# Nanobody design against a bacterial dolichyl-phosphate beta-glucosyltransferase

The target, dolichyl-phosphate beta-glucosyltransferase: MAELELSVVIPAYNEEKRLPRFLDDVLQRLQGRRCEVIVVDDGSQDQTRQVVLSRCSAHPNLRLIALQRNCGKGAAVRAGMLAAHGALRLFADADGATAIQELARLERAIQAGAQVAIGSREGEGTVVTASRLRRFLGRWFNRAVRLGAISGIRDTQCGFKLFTAEATQRLFGMAREDGFAFDVEVLYLGRKLGLRIDEVPVNWTEIAGSKVRLLRDGLRMLRSVMRIRARWRTGRYEGRERKATPATELTPA

The starting nanobody, numbered sequentially: DVQLVESGGGVVQPGGSLRLSCVASGYLFSHSAMGWYRQAPGKEREKVAHITSFGIANYADSAKGRFTISRDESKNTVYLQMNSLRPEDTAAYYCRALWVRFLIEYWGQGTLVTVSS

Predicted structure:
């Protein structure tokens, strides 16, 4: 039995408008590769599930995992990454801010010896929208994050990260964060376990409909960083019991 | 309190060279992609070159082979070495810093480059 070369995990919550184009691009671009594409529906209330289901009959390598309710991006990513079978496992945001062709940049880092390759939103085609409030709060939050966890990684928050199968099992088997701080948790654990993590510049375009709330999200990030550090220091990651999120793999009728 | 200070602009003959400098304040420099943009009178601002926080350089087609971007971490400074200058390179040149973790842009006030015979 041929082993799958790649798994692409796409967490989705209420992405009926953005997911179709991105999903079709992924499926088309990866045509001919031994791969699977796993969309993890995080309890969507819109047509997100139907977007995926309508494509399953034409794409035997497309899988849909549905969480029973909205559990958070971290929970969705963890569920998909642990259900994946590929030798390499990418998680990618459903909004298409990073195009699937950027995968090749991350693959080269893995080929050079990295166990984790993460996108950094500073590629030549990166487009951002200016924000004065973001500038004020960013300096304060950066100080807190620098003190807390992973001061050597420049971009922890890009939704385009590639892992070896071994790294996936170790990191997501230990991970406990269900929310948007899961990126920080996974990278923190990777550093603590001595995994080679390479940052790779990728093209990124800010997509309308950003769900970021700067002040609230910054305070939650600080609390999450402290919680992650505390879990490590008190040995709570050593239990090795994987965090399970109730999920059902759906197939077309 | 983040400031980007450009210098090194001036008037030069076609075929000449200039080196632009941009000094960044604070600890932001090491976590930012740095870039040079230009705006000629009556035109939109366009990218000339950028250099990632890791030191990987990228150039606009108009700059390839003639311009070199570099960064010096000890001085918190990004440079643009401009060679074989042409009249169409005449513009205000702006330094840009992108603080990658938070996706925050900072811009300098600009330095004028005039290429005339």
């Amino acid at each position: 039995m041929a082993e799958l070369e790649l798994s692409v995990v796409i967490p989705a919550y209420n992405e009926e408008k953005r997911l179709p184009r991105f999903l079709d691009d992924v499926l088309q671009r990866l045509q001919g590769r031994r791969c699977e594409v796993i969309v993890v529906d995080d309890g969507s209330q819109d047509q997100t599930r139907q977007v995926v289901l309508s494509r399953c009959s034409a794409h035997p390598n497309l899988r849909l995992i549905a969480l029973q309710r909205n559990c958070g991006k971290g929970a969705a990513v963890r569920a998909g990454m642990l259900a994946a079978h590929g030798a390499l496992r990418l998680f990618a945001d459903a909004d298409g801010a990073t195009a699937i062709q950027e995968l090749a940049r991350l693959e080269r880092a893995i080929q050079a010896g990295a166990q984790v390759a993460i996108g950094s939103r500073e590629g030549e085609g990166t487009v951002v929208t200016a924000s004065r409030l973001r500038r004020f709060l960013g300096r304060w939050f950066n100080r807190a994050v620098r003190l807390g966890a992973i001061s050597g990684i420049r971009d922890t928050q890009c939704g385009f990260k590639l892992f070896t199968a071994e790294a996936t099992q170790r990191l997501f088997g230990m991970a406990r964060e269900d929310g948007f701080a899961f990126d920080v948790e996974v990278l923190y654990l990777g550093r603590k376990l001595g995994l080679r993590i390479d940052e790779v510049p990728v093209n990124w375009t800010e997509i309308a409909g950003s769900k970021v709330r700067l002040l609230r999200d910054g305070l939650r990030m600080l609390r999450s960083v402290m919680r992650i550090r505390a879990r490590w220091r008190t040995g709570r990651y050593e239990g090795r019991e994987r965090k399970a999120t109730p999920a059902t793999e759906l197939t077309p009728a | 309190d983040v400031q980007l200070v450009e210098s090194g602009g001036g008037v030069v003959q076609p075929g000449g060279s200039l080196r632009l400098s941009c000094v960044a304040s604070g600890y932001l420099f090491s976590h930012s992609a740095m870039g040079w943009y230009r705006q000629a009178p009556g035109k939109e601002r366009e990218k000339v070159a950028h250099i990632t926080s890791f030191g990987i350089a990228n150039y606009a087609d108009s700059a390839k082979g003639r311009f070199t971007i570099s960064r010096d971490e000890s001085k918190n400074t990004v440079y643009l070495q401009m060679n074989s200058l042409r009249p169409e390179d005449t513009a205000a040149y702006y330094c840009r810093a992108l603080w990658v973790r938070f996706l925050i842009e900072y811009w300098g006030q600009g330095t004028l480059v005039t290429v005339s015979s």

All structures and effects on binding described here came from computer prediction, not from experiments.

## Variant 1

With aspartate in place of the binder's Leu103, in CDR3, predicted binding was weaker. Neither design settled into a reliable pose, so contacts could not explain the difference. The starting design remained the template, the best design so far.

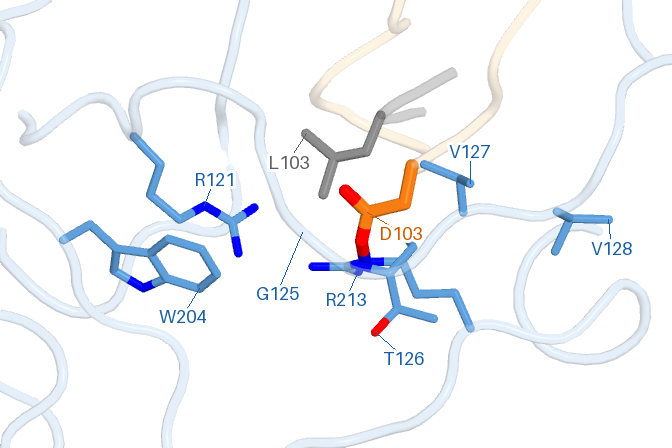
Aspartate (orange) in place of Leu103 (gray), with target residues in blue, including Arg121 and Trp204. The close-ups each come from a single predicted structure, whose polar contacts are dashed; the text follows the consensus of the predictions, so the two can differ.

## Variant 2

Proline in place of Val100, in CDR3, made the modelled interaction stronger. A defined pose emerged, with Pro100 lying against the target's loop residues Arg121, Glu122, Arg154 and Asp155 and hydrogen-bonding to Arg121 through its backbone. Proline restricts backbone motion and may have held CDR3 in a suitable shape. This became the template.

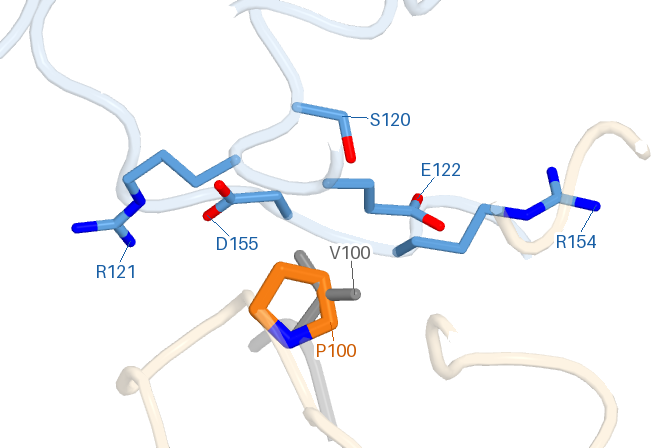
Proline in place of Val100, with target Arg121, Glu122, Arg154 and Asp155.

## Variant 3

Asparagine in place of Phe54 (CDR2), with aspartate in place of Tyr106 (CDR3), scored far below the template. Phe54 had covered the target's Glu122, Arg154, Glu199 and Pro201, while Tyr106 had rested on Arg135. Without these broad rings, no dependable pose remained, though either swap could have been responsible.

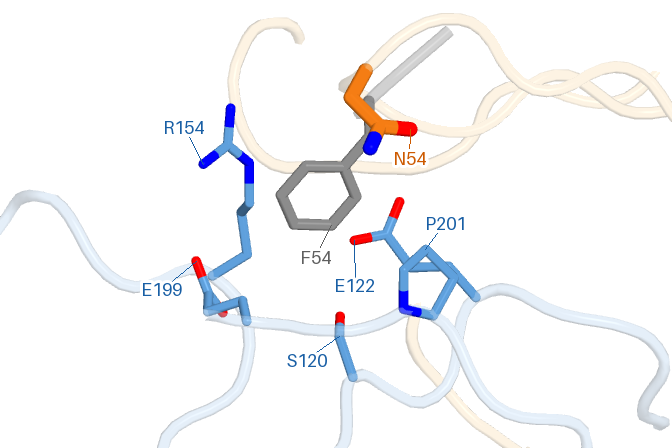
Asparagine in place of Phe54, overlaid on the earlier pose near target Glu122, Arg154, Glu199 and Pro201.

## Variant 4

Glycine in place of Asn58 (CDR2) and glutamate in place of Leu98 (CDR3) were together predicted to be very harmful. Asn58 had only grazed the target's Glu124, whereas Leu98 had leaned on Trp204. The pose became uncertain. Putting a charge against that aromatic ring was a plausible cause, but was not tested alone.

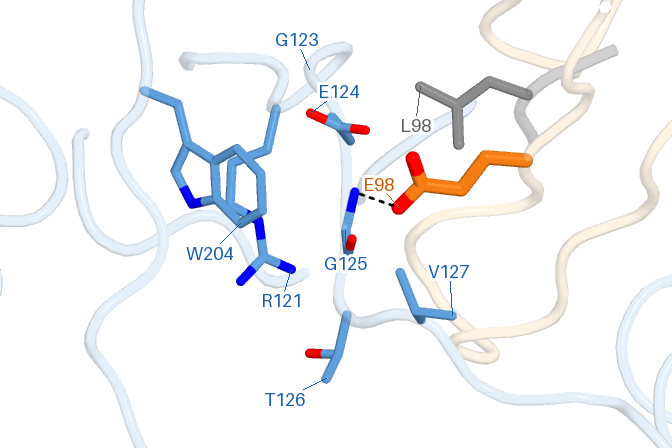
Glutamate in place of Leu98, with target Arg121, Glu124 and Trp204.

## Variant 5

Glutamine in place of Arg101, in CDR3, strengthened predicted binding. Arginine had hydrogen-bonded to the target's Asn142, Thr156 and Ile153 backbone. Glutamine kept the backbone bond to Arg121, packed against Phe141 and Thr156, and bonded to both the side chain and backbone of Thr156. The binder's Tyr27 also gained a hydrogen bond to Asn142. A shorter, neutral side chain probably suited this arginine-rich site better, and the swap was carried forward.

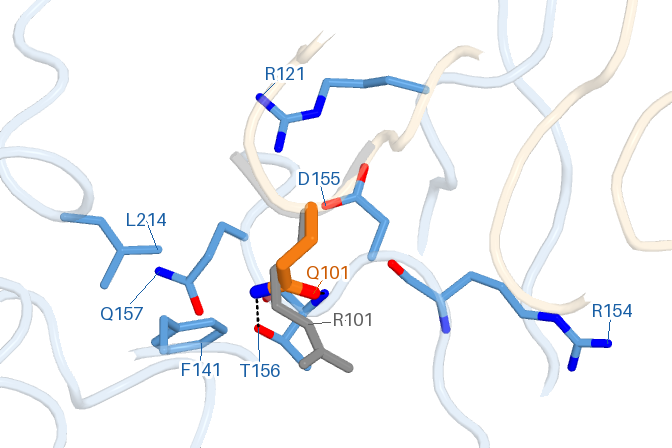
Glutamine in place of Arg101, with target Arg121, Phe141 and Thr156.

## Variant 6

The modelled interaction got weaker with tyrosine in place of Ser30, in CDR1. The ring packed against the target's Arg154, which serine had scarcely reached. However, the binder's His31 lost its own contact with Arg154, and Tyr27 let go of Asn142. In this setting, the new contact apparently cost more than it added.

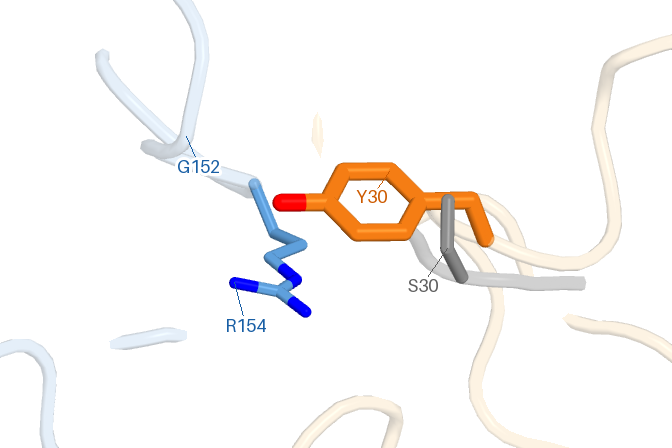
Tyrosine in place of Ser30, with target Gly152 and Arg154.

## Variant 7

Proline in place of Ala33, in CDR1, scored far below the template. Both residues touched the target's Glu122, but the binder's Gln101 lost its backbone bond to Arg121, Pro100 left Arg154, and Ile56 left Pro201. Proline's extra bulk or constrained backbone may have disturbed the neighbouring loops.

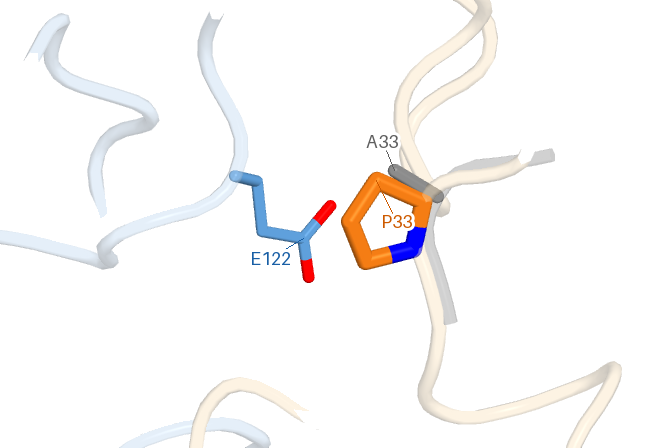
Proline in place of Ala33, with target Glu122.

## Variant 8

With alanine in place of Ser53, in CDR2, predicted binding was much weaker. Serine had hydrogen-bonded to both Glu122 and Arg154 of the target, and the variant had no convincing pose. Since alanine lacks only the hydroxyl, that small link between oppositely charged residues seemed to anchor the interface.

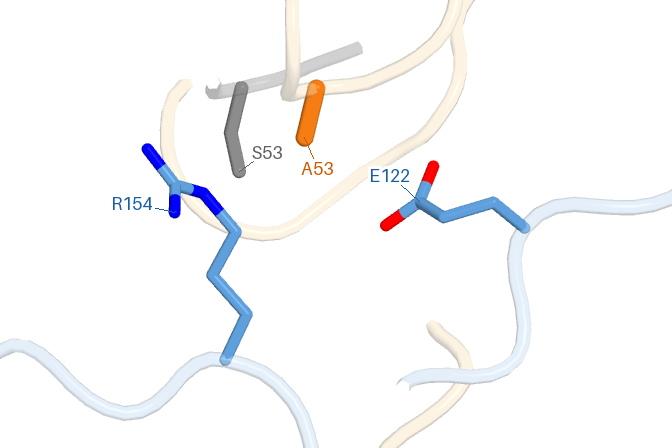
Alanine in place of Ser53, with target Glu122 and Arg154.

## Variant 9

Aspartate in place of Tyr27 (CDR1), combined with glycine in place of His50 (CDR2), was predicted to be harmful. Asp27 formed a salt bridge with the target's Arg146, but gave up tyrosine's packing there and its hydrogen bond to Asn142. Gly50 lost histidine's bond to the Glu122 backbone. The new charge pair evidently did not cover the combined losses.

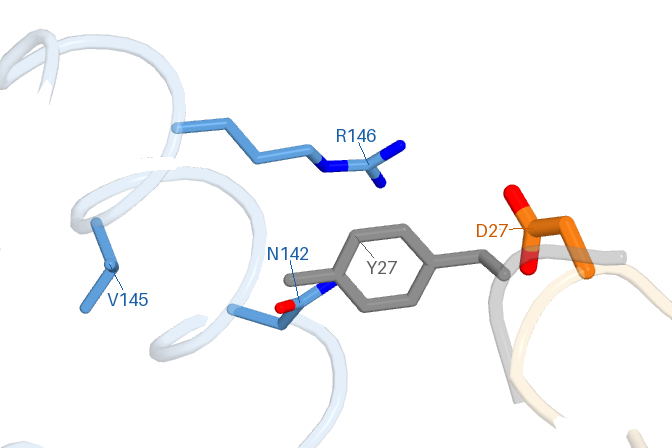
Aspartate in place of Tyr27, with target Asn142, Val145 and Arg146.

## Variant 10

Phenylalanine in place of Tyr27 and aspartate in place of Glu105 (CDR3) made the modelled interaction much weaker. Tyr27 had hydrogen-bonded to the target's Asn142, while Glu105 had touched Val127 and bonded through its backbone to Arg135. Both swaps were conservative, removing a hydroxyl and shortening an acid, yet no reliable pose survived. Their effects could not be separated.

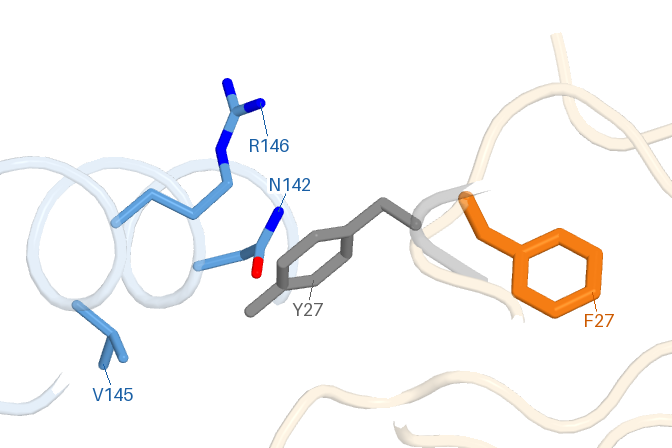
Phenylalanine in place of Tyr27, overlaid on the earlier pose near target Asn142 and Arg146.

## Variant 11

Tyrosines in place of both Ser30 and His31, in CDR1, scored above the template. Tyr30 packed on the target's Gly152 and Arg154 and hydrogen-bonded to Arg154. Where histidine had packed only against Arg154, Tyr31 also reached Arg146, Gly152 and Ile153. Both tyrosines bonded to the Gly152 backbone.

Tyr30 alone had scored below this same template, so adding Tyr31 reversed the result, perhaps by seating both rings along the target loop. The pair entered the template.

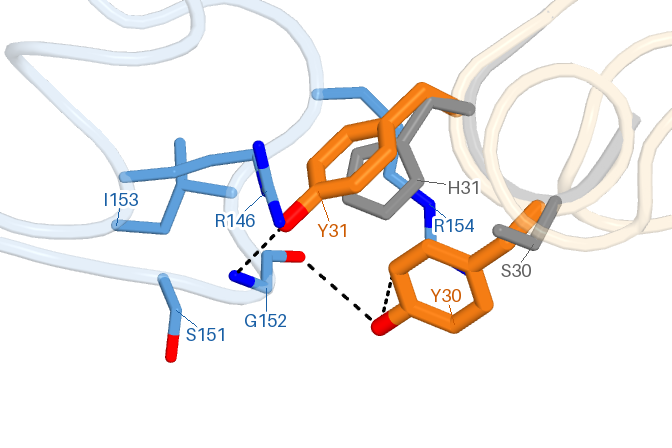
Tyrosines in place of Ser30 and His31, with target Arg146, Gly152, Ile153 and Arg154.

## Variant 12

Isoleucine in place of Pro100 was predicted to be very harmful. It kept proline's contacts with the target's Arg121 and Asp155 but lost Glu122 and Arg154, and the binder's Ala33 and His50 also parted from Glu122. Like the original valine, isoleucine is hydrophobic and branched, suggesting that proline's ring shape mattered more than hydrophobicity.

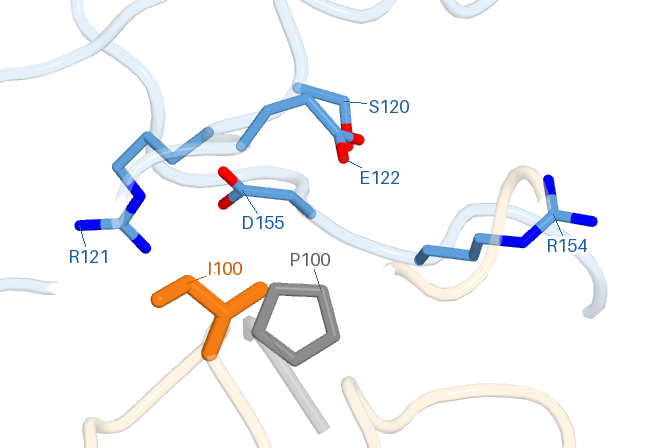
Isoleucine in place of Pro100, with target Arg121, Glu122, Arg154 and Asp155.

## Variant 13

Predicted binding was weaker with serine in place of Tyr30 and arginine in place of Phe54. Ser30 kept only a backbone bond to the target's Arg154. Arg54 gained a salt bridge with Glu199 and a bond to the Gly152 backbone, but lost packing on Glu122 and Pro201 and brought positive charge close to Arg154. Repulsion and the loss of either ring could each have contributed.

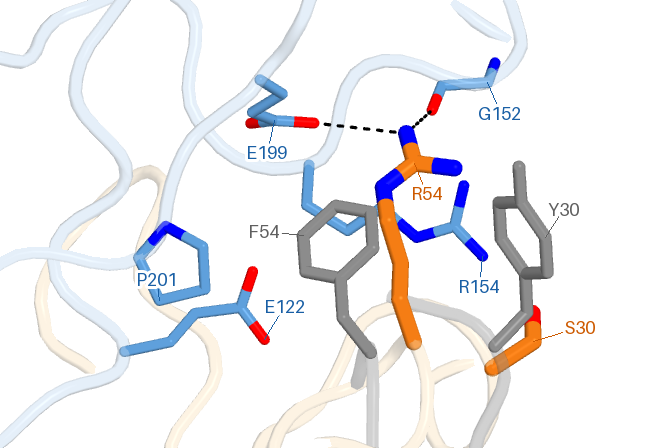
Serine in place of Tyr30 and arginine in place of Phe54, with target Gly152, Arg154 and Glu199.

## Variant 14

Phenylalanine in place of Tyr31 left the modelled interaction far weaker. Without the hydroxyl, the bond to the target's Gly152 backbone vanished and the ring touched only Arg154. The binder's Tyr30 also lost its hydrogen bonds to Arg154. The hydroxyl therefore appeared to position both rings.

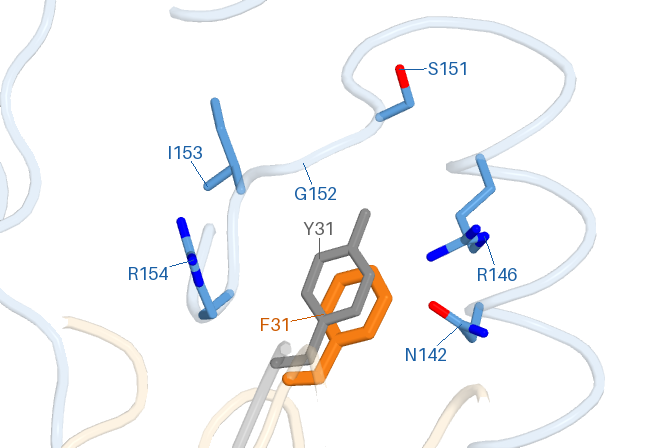
Phenylalanine in place of Tyr31, with target Arg146, Gly152, Ile153 and Arg154.

## Variant 15

Asparagine in place of Ala33 scored far below the template. Alanine had sat against the target's Glu122, whereas the variant found no well-defined pose. Together with the proline result, this suggested little room for anything larger than a methyl group.

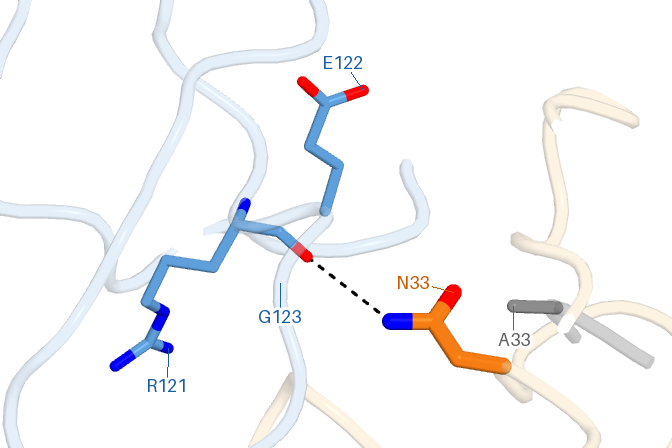
Asparagine in place of Ala33, with target Arg121, Glu122 and Gly123.

## Variant 16

Arginine in place of Tyr106 greatly weakened predicted binding. Tyrosine had rested on Arg135 in a target helix, while arginine ended up near the like-charged Arg134. The pose shifted, and the binder's Tyr30, Pro100 and Leu103 each lost a contact. Both repulsion and lost ring packing were likely causes.

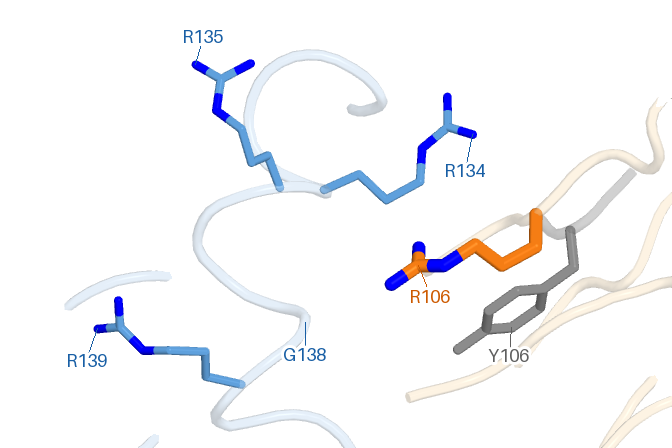
Arginine in place of Tyr106, with target Arg134, Arg135 and Arg139.

## Variant 17

Glycine in place of Tyr30, with tryptophan in place of Leu103, was predicted to be very harmful. Gly30 lost tyrosine's hydrogen bonds and merely brushed the target's Arg154. Trp103 kept leucine's packing on Arg121 and Trp204 but not Glu206. CDR3 gained contacts with Ala130, Gly138 and Arg139, apparently too little to compensate, and neither swap could be blamed individually.

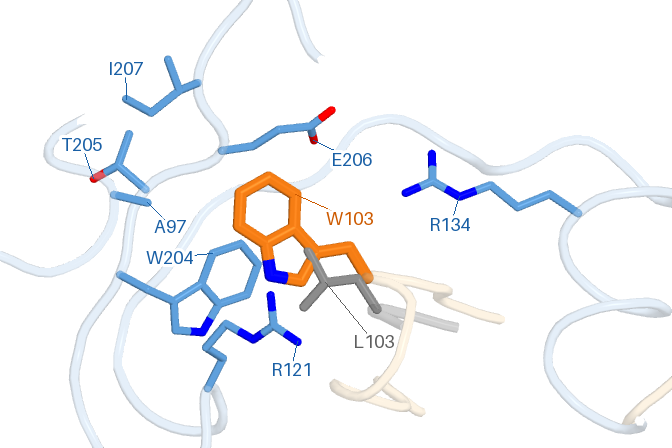
Tryptophan in place of Leu103, with target Arg121, Trp204 and Glu206.

## What this target wants

Variant 11 was the best overall, carrying Tyr30, Tyr31, Pro100 and Gln101. It had a confidently modelled interface and scored far above the start.

Its sequence: DVQLVESGGGVVQPGGSLRLSCVASGYLFYYSAMGWYRQAPGKEREKVAHITSFGIANYADSAKGRFTISRDESKNTVYLQMNSLRPEDTAAYYCRALWPQFLIEYWGQGTLVTVSS

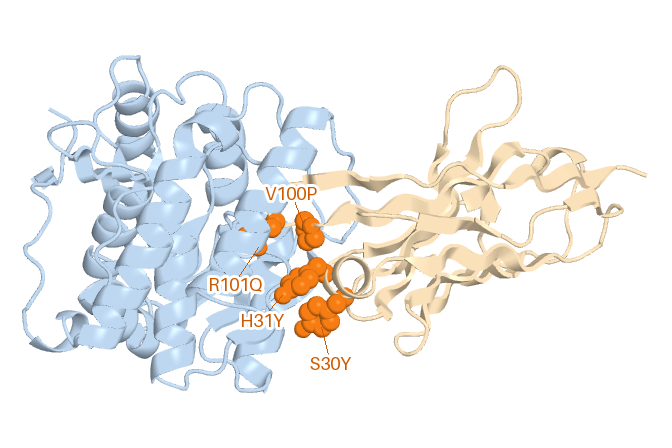
The final complex, with the target pale blue, the binder pale orange and the changed side chains as orange spheres.

The modelled interface centred on the target's Arg121, Glu122 and the loop from Gly152 to Gln157. There, the predictions favored proline at binder position 100, neutral glutamine at 101, a serine hydroxyl at 53 and a small alanine at 33. They also favored paired tyrosines at 30 and 31, with the Tyr31 hydroxyl reaching the target's Gly152 backbone.

Around this centre, they favored keeping the binder's Tyr106 against Arg135. Less certainly, because their swaps were paired or lacked a pose, they supported Tyr27 against Arg146, Phe54 over Pro201, and Leu98 and Leu103 against Trp204.

The predictions argued against enlarging position 33, removing the hydroxyl at 31 or 53, placing positive charge beside the target's arginines, and giving up aromatic packing for a salt bridge.